# A nanobody against a Streptomyces ATP-binding protein

The target was an ATP-binding protein from Streptomyces.

Target sequence: MRGVPARAAEARNFVHDLLHRTASPVDDLALVDALLVTTELVTNAQRHAGGLTGFTARIVDGYLELAVEDGSEHCPTAPAPRRPGTTGGYGWPLIQRLARTVDIALTATGKTIRVTLPL

Starting nanobody, numbered sequentially along the chain: QVQLQESGGGLEQAGDSLRLSCAASGLTDDSYTIGWFRQAPGKEREFVAYIYIAGGTTYYTNSVKGRFTISRDNAKNTVYLQMNSLKPEDTAVYYCARAKEPSLSEKEERYAYWGQGTQVTVSS

The two are predicted to dock like this:
Amino acid sequence: MRGVPARAAEARNFVHDLLHRTASPVDDLALVDALLVTTELVTNAQRHAGGLTGFTARIVDGYLELAVEDGSEHCPTAPAPRRPGTTGGYGWPLIQRLARTVDIALTATGKTIRVTLPL
Amino acid sequence: QVQLQESGGGLEQAGDSLRLSCAASGLTDDSYTIGWFRQAPGKEREFVAYIYIAGGTTYYTNSVKGRFTISRDNAKNTVYLQMNSLKPEDTAVYYCARAKEPSLSEKEERYAYWGQGTQVTVSS
């Protein structure tokens, strides 16, 4: 978590607040997973895709839908293996493991990565 | 139904300050974002700033950081844009808008409810 961009912290607080306000209580593990995925999505947009331009969250049929928008038309790829002896973030594989669905849509100004997570 | 009304626009000189207001009605909770956008003559509407009402999170376009401050008055259901150190480039019609869904977005297509705008003119 060290070095997480300020926008990732803002997005995490936003998701936390949204899930806290829902009518149905959210399981602690689901909350942790939602915050991890939020952090990875936003960090990816800020680091690899030319900057975050939007972040949306909503609850649909017992799933959390997260959408990240950025200015890059390049789709995420599997990250390179981590170097021996280093620690790093969780990356794209974490998102794919935790998400029920992942969808990437190109837009006129970049792309939207949409992820759903079980609550 | 959500309704938004801007006020506070006017004619100012460069270096002056001005405060815009966005009065909101029809709101049922605080879990959304109010944004300010502006449109200069002959240009496309551009993002200025947003505030996530419940959490108080704010974000600004680079050209206004340090000069503009977005805030809210919960008692009045009003969002403000304090504009300091005005420049002629700030001349535009300023709109407030509410996001369709909970979002932290600079993109106008994420905003569904719009005011009619208030004119700000800054002379050099």

Every structure and every effect on binding described here was computed, not measured.

## CDR2 and the target helix

The first mutant, G55→R in CDR2, was strongly favored by the calculation. Glycine had made no lasting contact, whereas arginine lay against N13 and formed a salt bridge with D17, both on a target helix. Elsewhere, binder S31 came to rest on target R21, and binder Y50 and L104 picked up contacts with target E10. A long, positive side chain reaching the aspartate probably helped seat the nanobody along this helix. The mutant became the parent sequence.

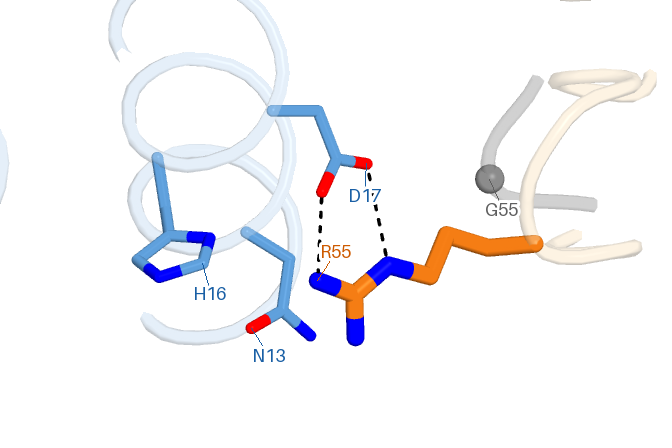
G55→R, with the old side chain in gray, the new one in orange, and target N13, H16 and D17 in blue. In every panel, a dashed line is a polar contact in that particular model; the text follows the consensus of the predictions, so the two can differ.

## CDR3 around target E69

R110→Y, in CDR3, was disfavored relative to the new parent. The arginine had formed a salt bridge with target E69, although it also sat near the positive target R114. Tyrosine hydrogen-bonded to E69 and leaned on target T56, while binder K107 took up a salt bridge to E69. The large, neutral ring may have suited this polar spot less well than a flexible arginine.

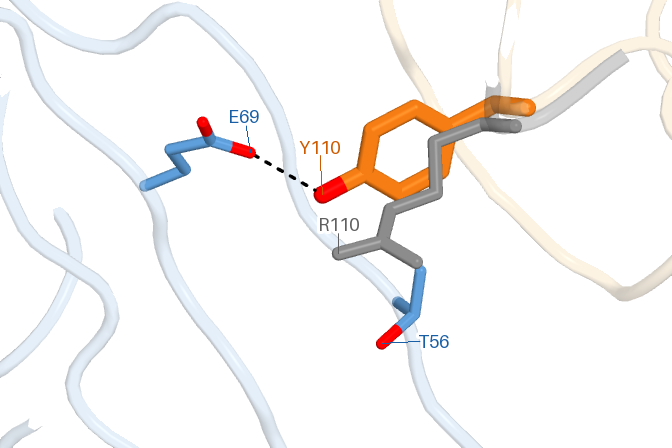
R110→Y beside target T56 and E69.

Combining K107→N with R110→H left the calculation essentially indifferent, and the parent was retained. Binder K107 had hydrogen-bonded to target T109; now both N107 and H110 hydrogen-bonded to target E69, with the histidine also packed against it. A salt bridge from position 110 thus seemed dispensable in this combination, though one change could have masked the other.

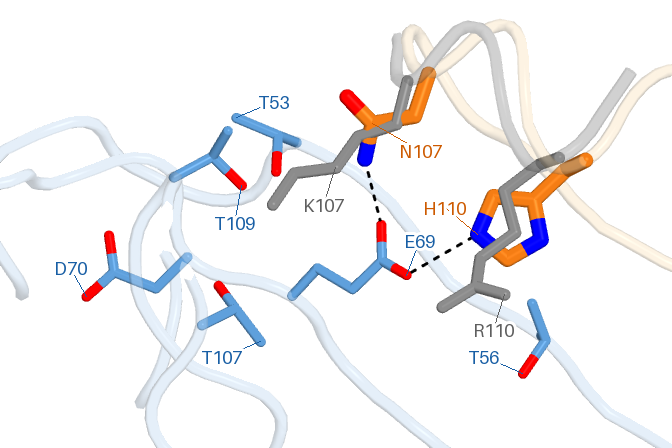
K107→N and R110→H among target T53, T56, E69, D70, T107 and T109.

## Along the helix and the strand edge

The calculation disfavored Y59→I in CDR2. Tyrosine had rested against target R7. Isoleucine touched target R2, R7 and E10, but binder Y50 lost its hydrogen bond to R7. Reaching more residues brought no benefit, perhaps because a flat aromatic ring supports an arginine better than a branched aliphatic group does.

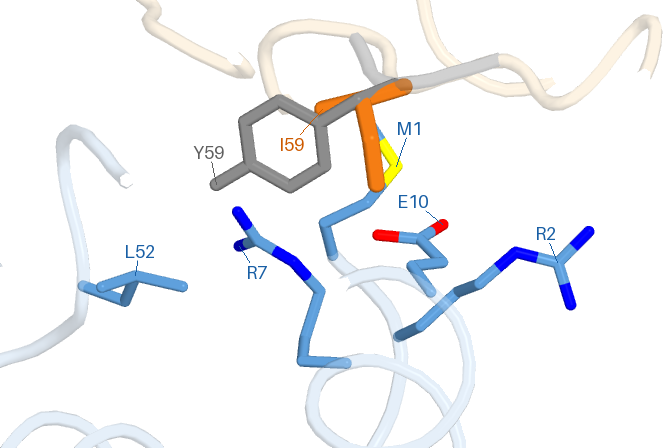
Y59→I with target R2, R7 and E10.

E106→Y, in CDR3, was heavily disfavored. The glutamate had lain against T53 on a target strand, with a hydrogen bond joining their backbones. The mutant could not be placed reliably on the target, so there were no new contacts to read. One possibility is that the bulky ring disturbed the backbone pairing.

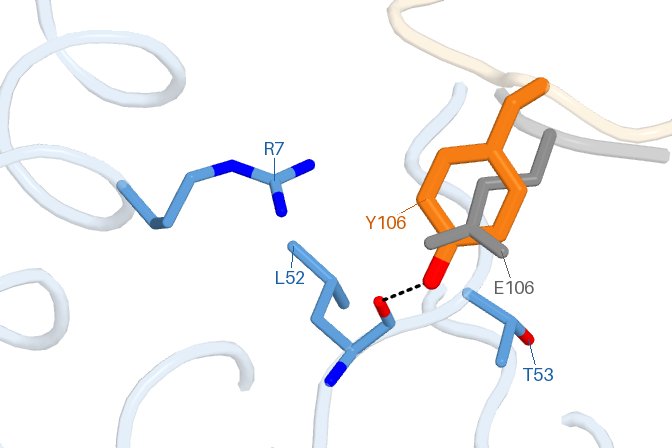
E106→Y near target R7, L52 and T53.

Reversing a CDR2 charge with R55→D was disfavored by the calculation. Aspartate only grazed target N13, and the salt bridge to target D17 disappeared. So did the contacts that binder S31, Y50 and L104 had gained when arginine arrived. A short acid could neither match arginine's reach nor complement D17, which likely explained the wider loss.

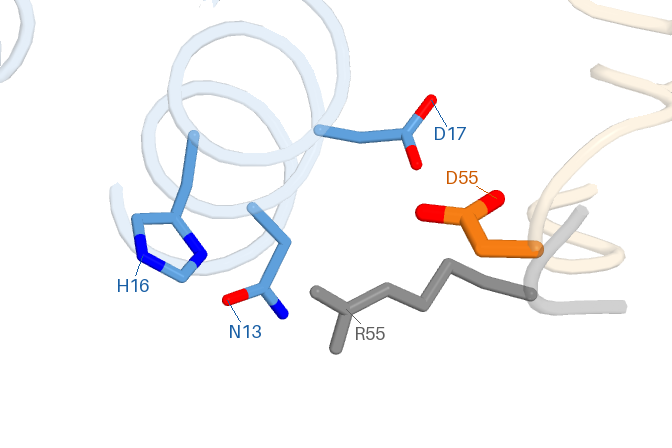
R55→D opposite target N13, H16 and D17.

In CDR1, S31→N was neither favored nor disfavored to any clear degree, and it was not carried forward. Serine and asparagine both sat against target R21, so the larger polar group apparently added little.

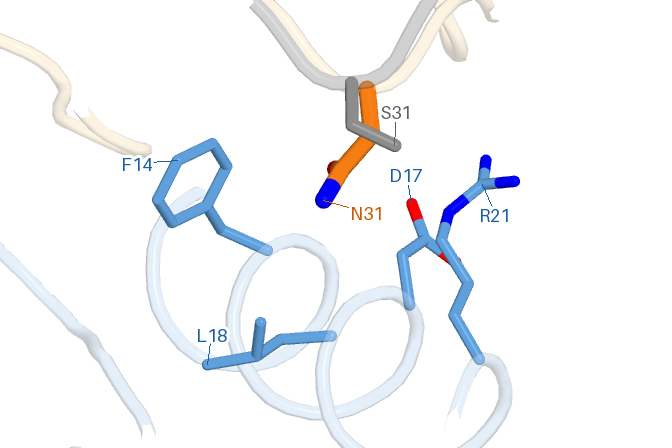
S31→N alongside target F14, D17, L18 and R21.

## CDR3 and CDR1

The CDR3 change S105→K was strongly disfavored. Serine had hydrogen-bonded to the backbone of target T53, and with lysine no dependable complex emerged. A small hydroxyl can tuck close to a strand, where a long, charged chain would presumably struggle to make the same bond.

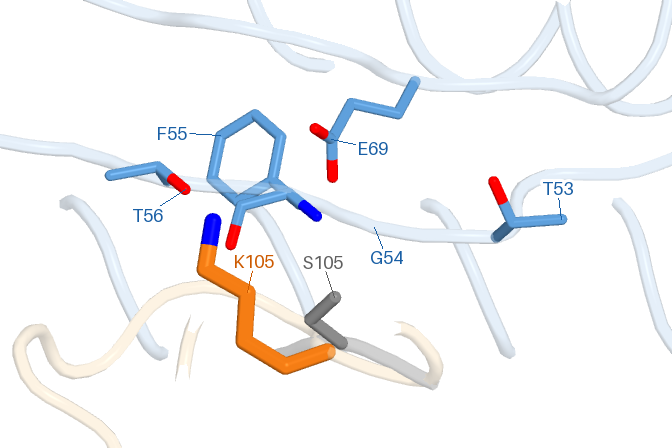
S105→K overlaid on the parent's pose, with target T53, G54, F55, T56 and E69.

The double mutant with S31→G and K107→R was favored by the calculation and became the parent sequence. Glycine kept only a glancing contact with target R21. Where lysine had hydrogen-bonded to target T109, arginine packed against target T53 and E69 and formed a salt bridge with the latter. Binder R110 also no longer sat close to the like charge of target R114. The broad guanidinium group offered a plausible explanation, but neither change was tested alone, so the credit belonged to the pair.

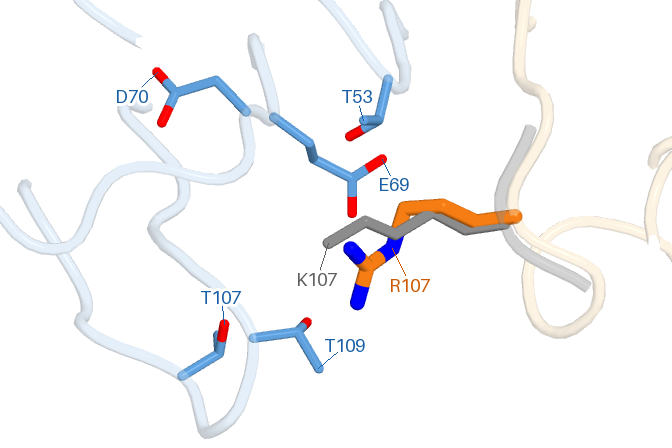
K107→R with target T53, E69, D70, T107 and T109.

P102→R, in CDR3, was favored and joined the parent sequence. Like proline, arginine packed against target F14 and shared a backbone hydrogen bond with target A57. Its one new feature was proximity to the positive target R21, which would ordinarily be a liability. The contacts did not explain this gain.

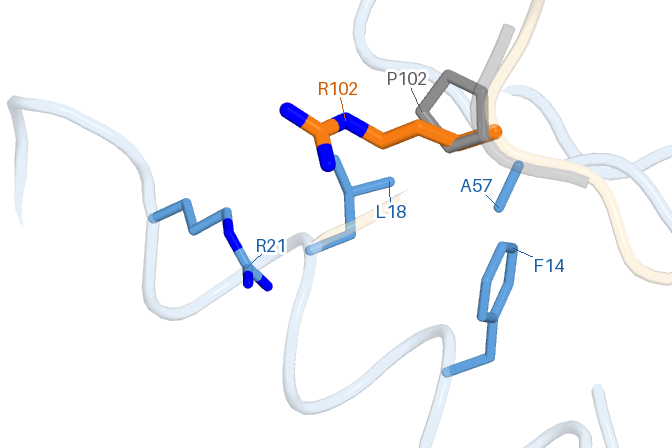
P102→R near target F14, L18, R21 and A57.

Together, D29→E in CDR1 and S105→H in CDR3 were disfavored by a wide margin. In the parent, D29 had scarcely reached target R21, while S105 had bonded to the backbone of target T53. The mutant had no trustworthy placement. The earlier lysine result cast suspicion on position 105, although this pair could not isolate it.

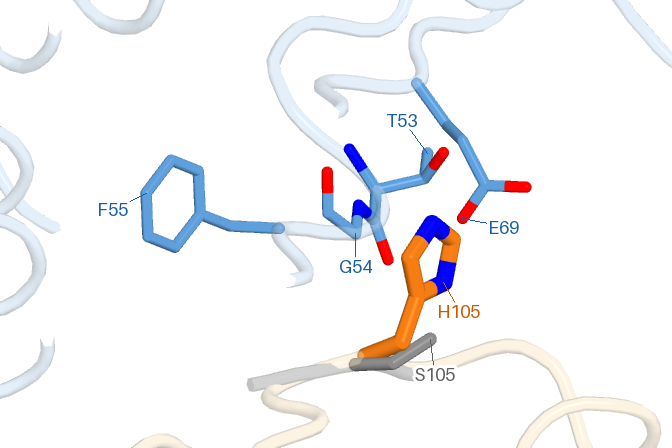
S105→H superimposed on the parent's pose, beside target T53, G54, F55 and E69.

## The CDR2 tyrosines

The calculation strongly disfavored Y52→F. Phenylalanine still lay against target F14 and D17, but it lacked the hydroxyl that had hydrogen-bonded to D17. Binder R55 also lost its salt bridge to D17, and binder L104 came away from target F55. New contacts, including a salt bridge from binder R102 to D17, did not compensate. The hydroxyl therefore appeared to organize the polar network around this aspartate.

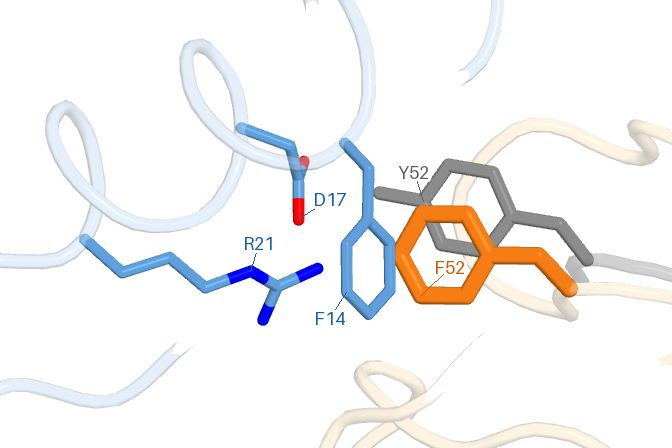
Y52→F facing target F14, D17 and R21.

Changing two tyrosines at once, Y50→D and Y52→H, was also heavily disfavored. They had hydrogen-bonded to target E10 and D17, respectively, and without them the model found no convincing arrangement. Shorter side chains may have failed to reach those acids, and D50 may have repelled E10, but the effects could not be separated.

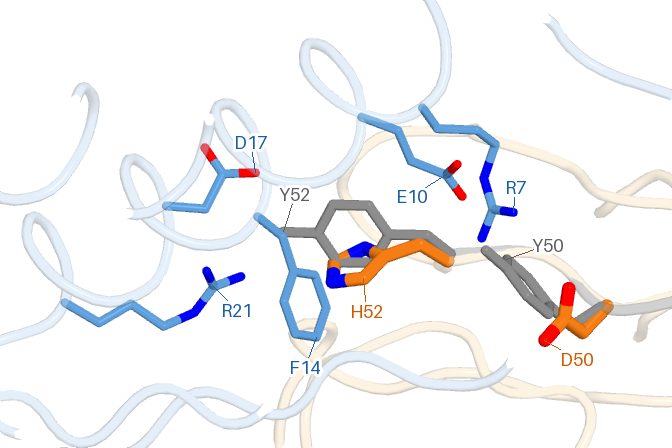
Y50→D and Y52→H laid over the parent's pose, with target R7, E10, F14, D17 and R21.

## The backbone of target T53

S105→A was sharply disfavored by the calculation. Alanine removed only the hydroxyl that had bonded to the backbone of target T53, yet the nanobody's placement again became uncertain. Crowding could hardly explain this result. Loss of that hydrogen bond was the simplest inference covering alanine, lysine and histidine alike.

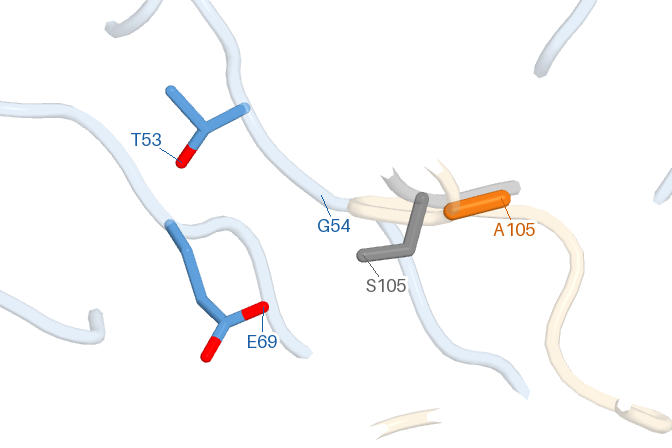
S105→A mapped onto the parent's pose, near target T53, G54 and E69.

## Around target D17

Back in CDR2, Y52→E was strongly disfavored. It removed both the ring that had rested on target F14 and the hydrogen-bond donor to target D17, and no reliable complex was predicted. A carboxylate so near D17 would probably have added repulsion as well.

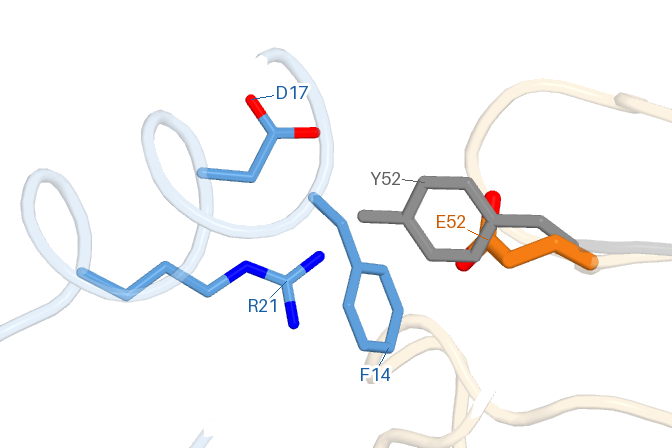
Y52→E with target F14, D17 and R21.

The calculation disfavored R55→Y by a large margin. Tyrosine packed against target N13 and D17 but reproduced neither arginine's hydrogen bond to the first nor its salt bridge to the second. Binder R102 gained contact with target L18 and binder S103 bonded to target T56, while binder L104 lost its packing against target F55. Covering the helix seemed a poor substitute for matching its charge.

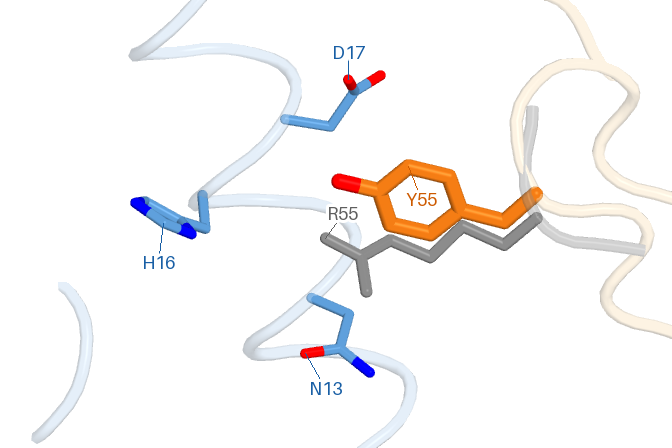
R55→Y beside target N13, H16 and D17.

R55→F was likewise strongly disfavored. Phenylalanine could offer neither of arginine's polar interactions with target N13 and D17, and the mutant had no well-defined position on the target. Arginine had outperformed glycine, aspartate and both aromatics, suggesting that this site called for reach combined with positive charge.

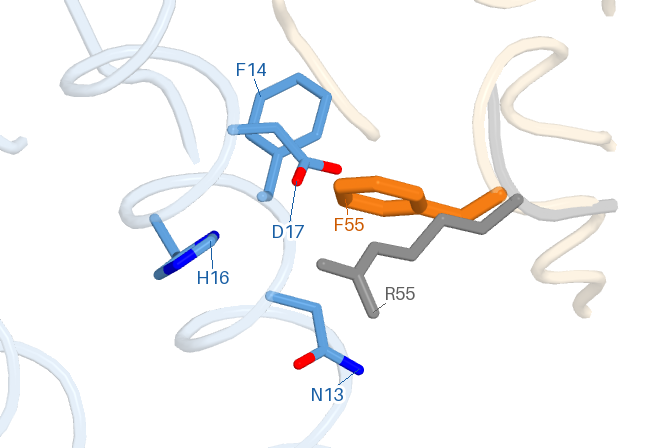
R55→F placed on the parent's pose, with target N13, F14, H16 and D17.

## The whole interface

The best design carried S31→G, G55→R, P102→R and K107→R. It was strongly favored over the starting nanobody, and its interface was predicted with confidence.

Final sequence: QVQLQESGGGLEQAGDSLRLSCAASGLTDDGYTIGWFRQAPGKEREFVAYIYIARGTTYYTNSVKGRFTISRDNAKNTVYLQMNSLKPEDTAVYYCARAKERSLSEREERYAYWGQGTQVTVSS

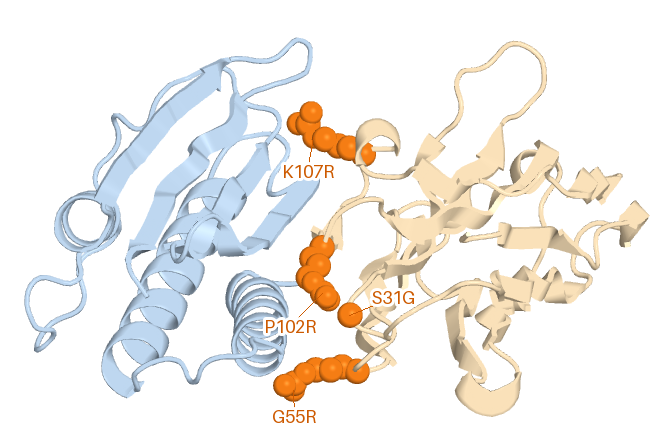
The final complex, with the target in pale blue, the binder in pale orange, and side chains that differ from the start as orange spheres.

On the target helix, the predictions favored hydrogen-bond donors and positive charge facing the acidic residues. Target D17 was best served by a tyrosine at binder position 52, hydroxyl included, and an arginine at 55. Tyrosine was preferred to isoleucine at 59, against target R7. Binder Y50 bonded to target E10, though it was never changed alone.

Along the target strands, the favored design paired the backbones of binder residues 102, 104 and 106 with target A57, F55 and T53. In this stretch the predictions preferred serine at 105, glutamate over tyrosine at 106 and, for unclear reasons, arginine over proline at 102. Binder R107 and R110 both met target E69, although a neutral polar pair had been tolerated at these positions earlier. Binder position 31 appeared permissive.

The changes to avoid, according to the predictions, were acids facing target D17, aromatic rings in place of the charged binder residues at 55, 106 and 110, and loss of the hydroxyl at 52 or 105, however conservative the substitution looked.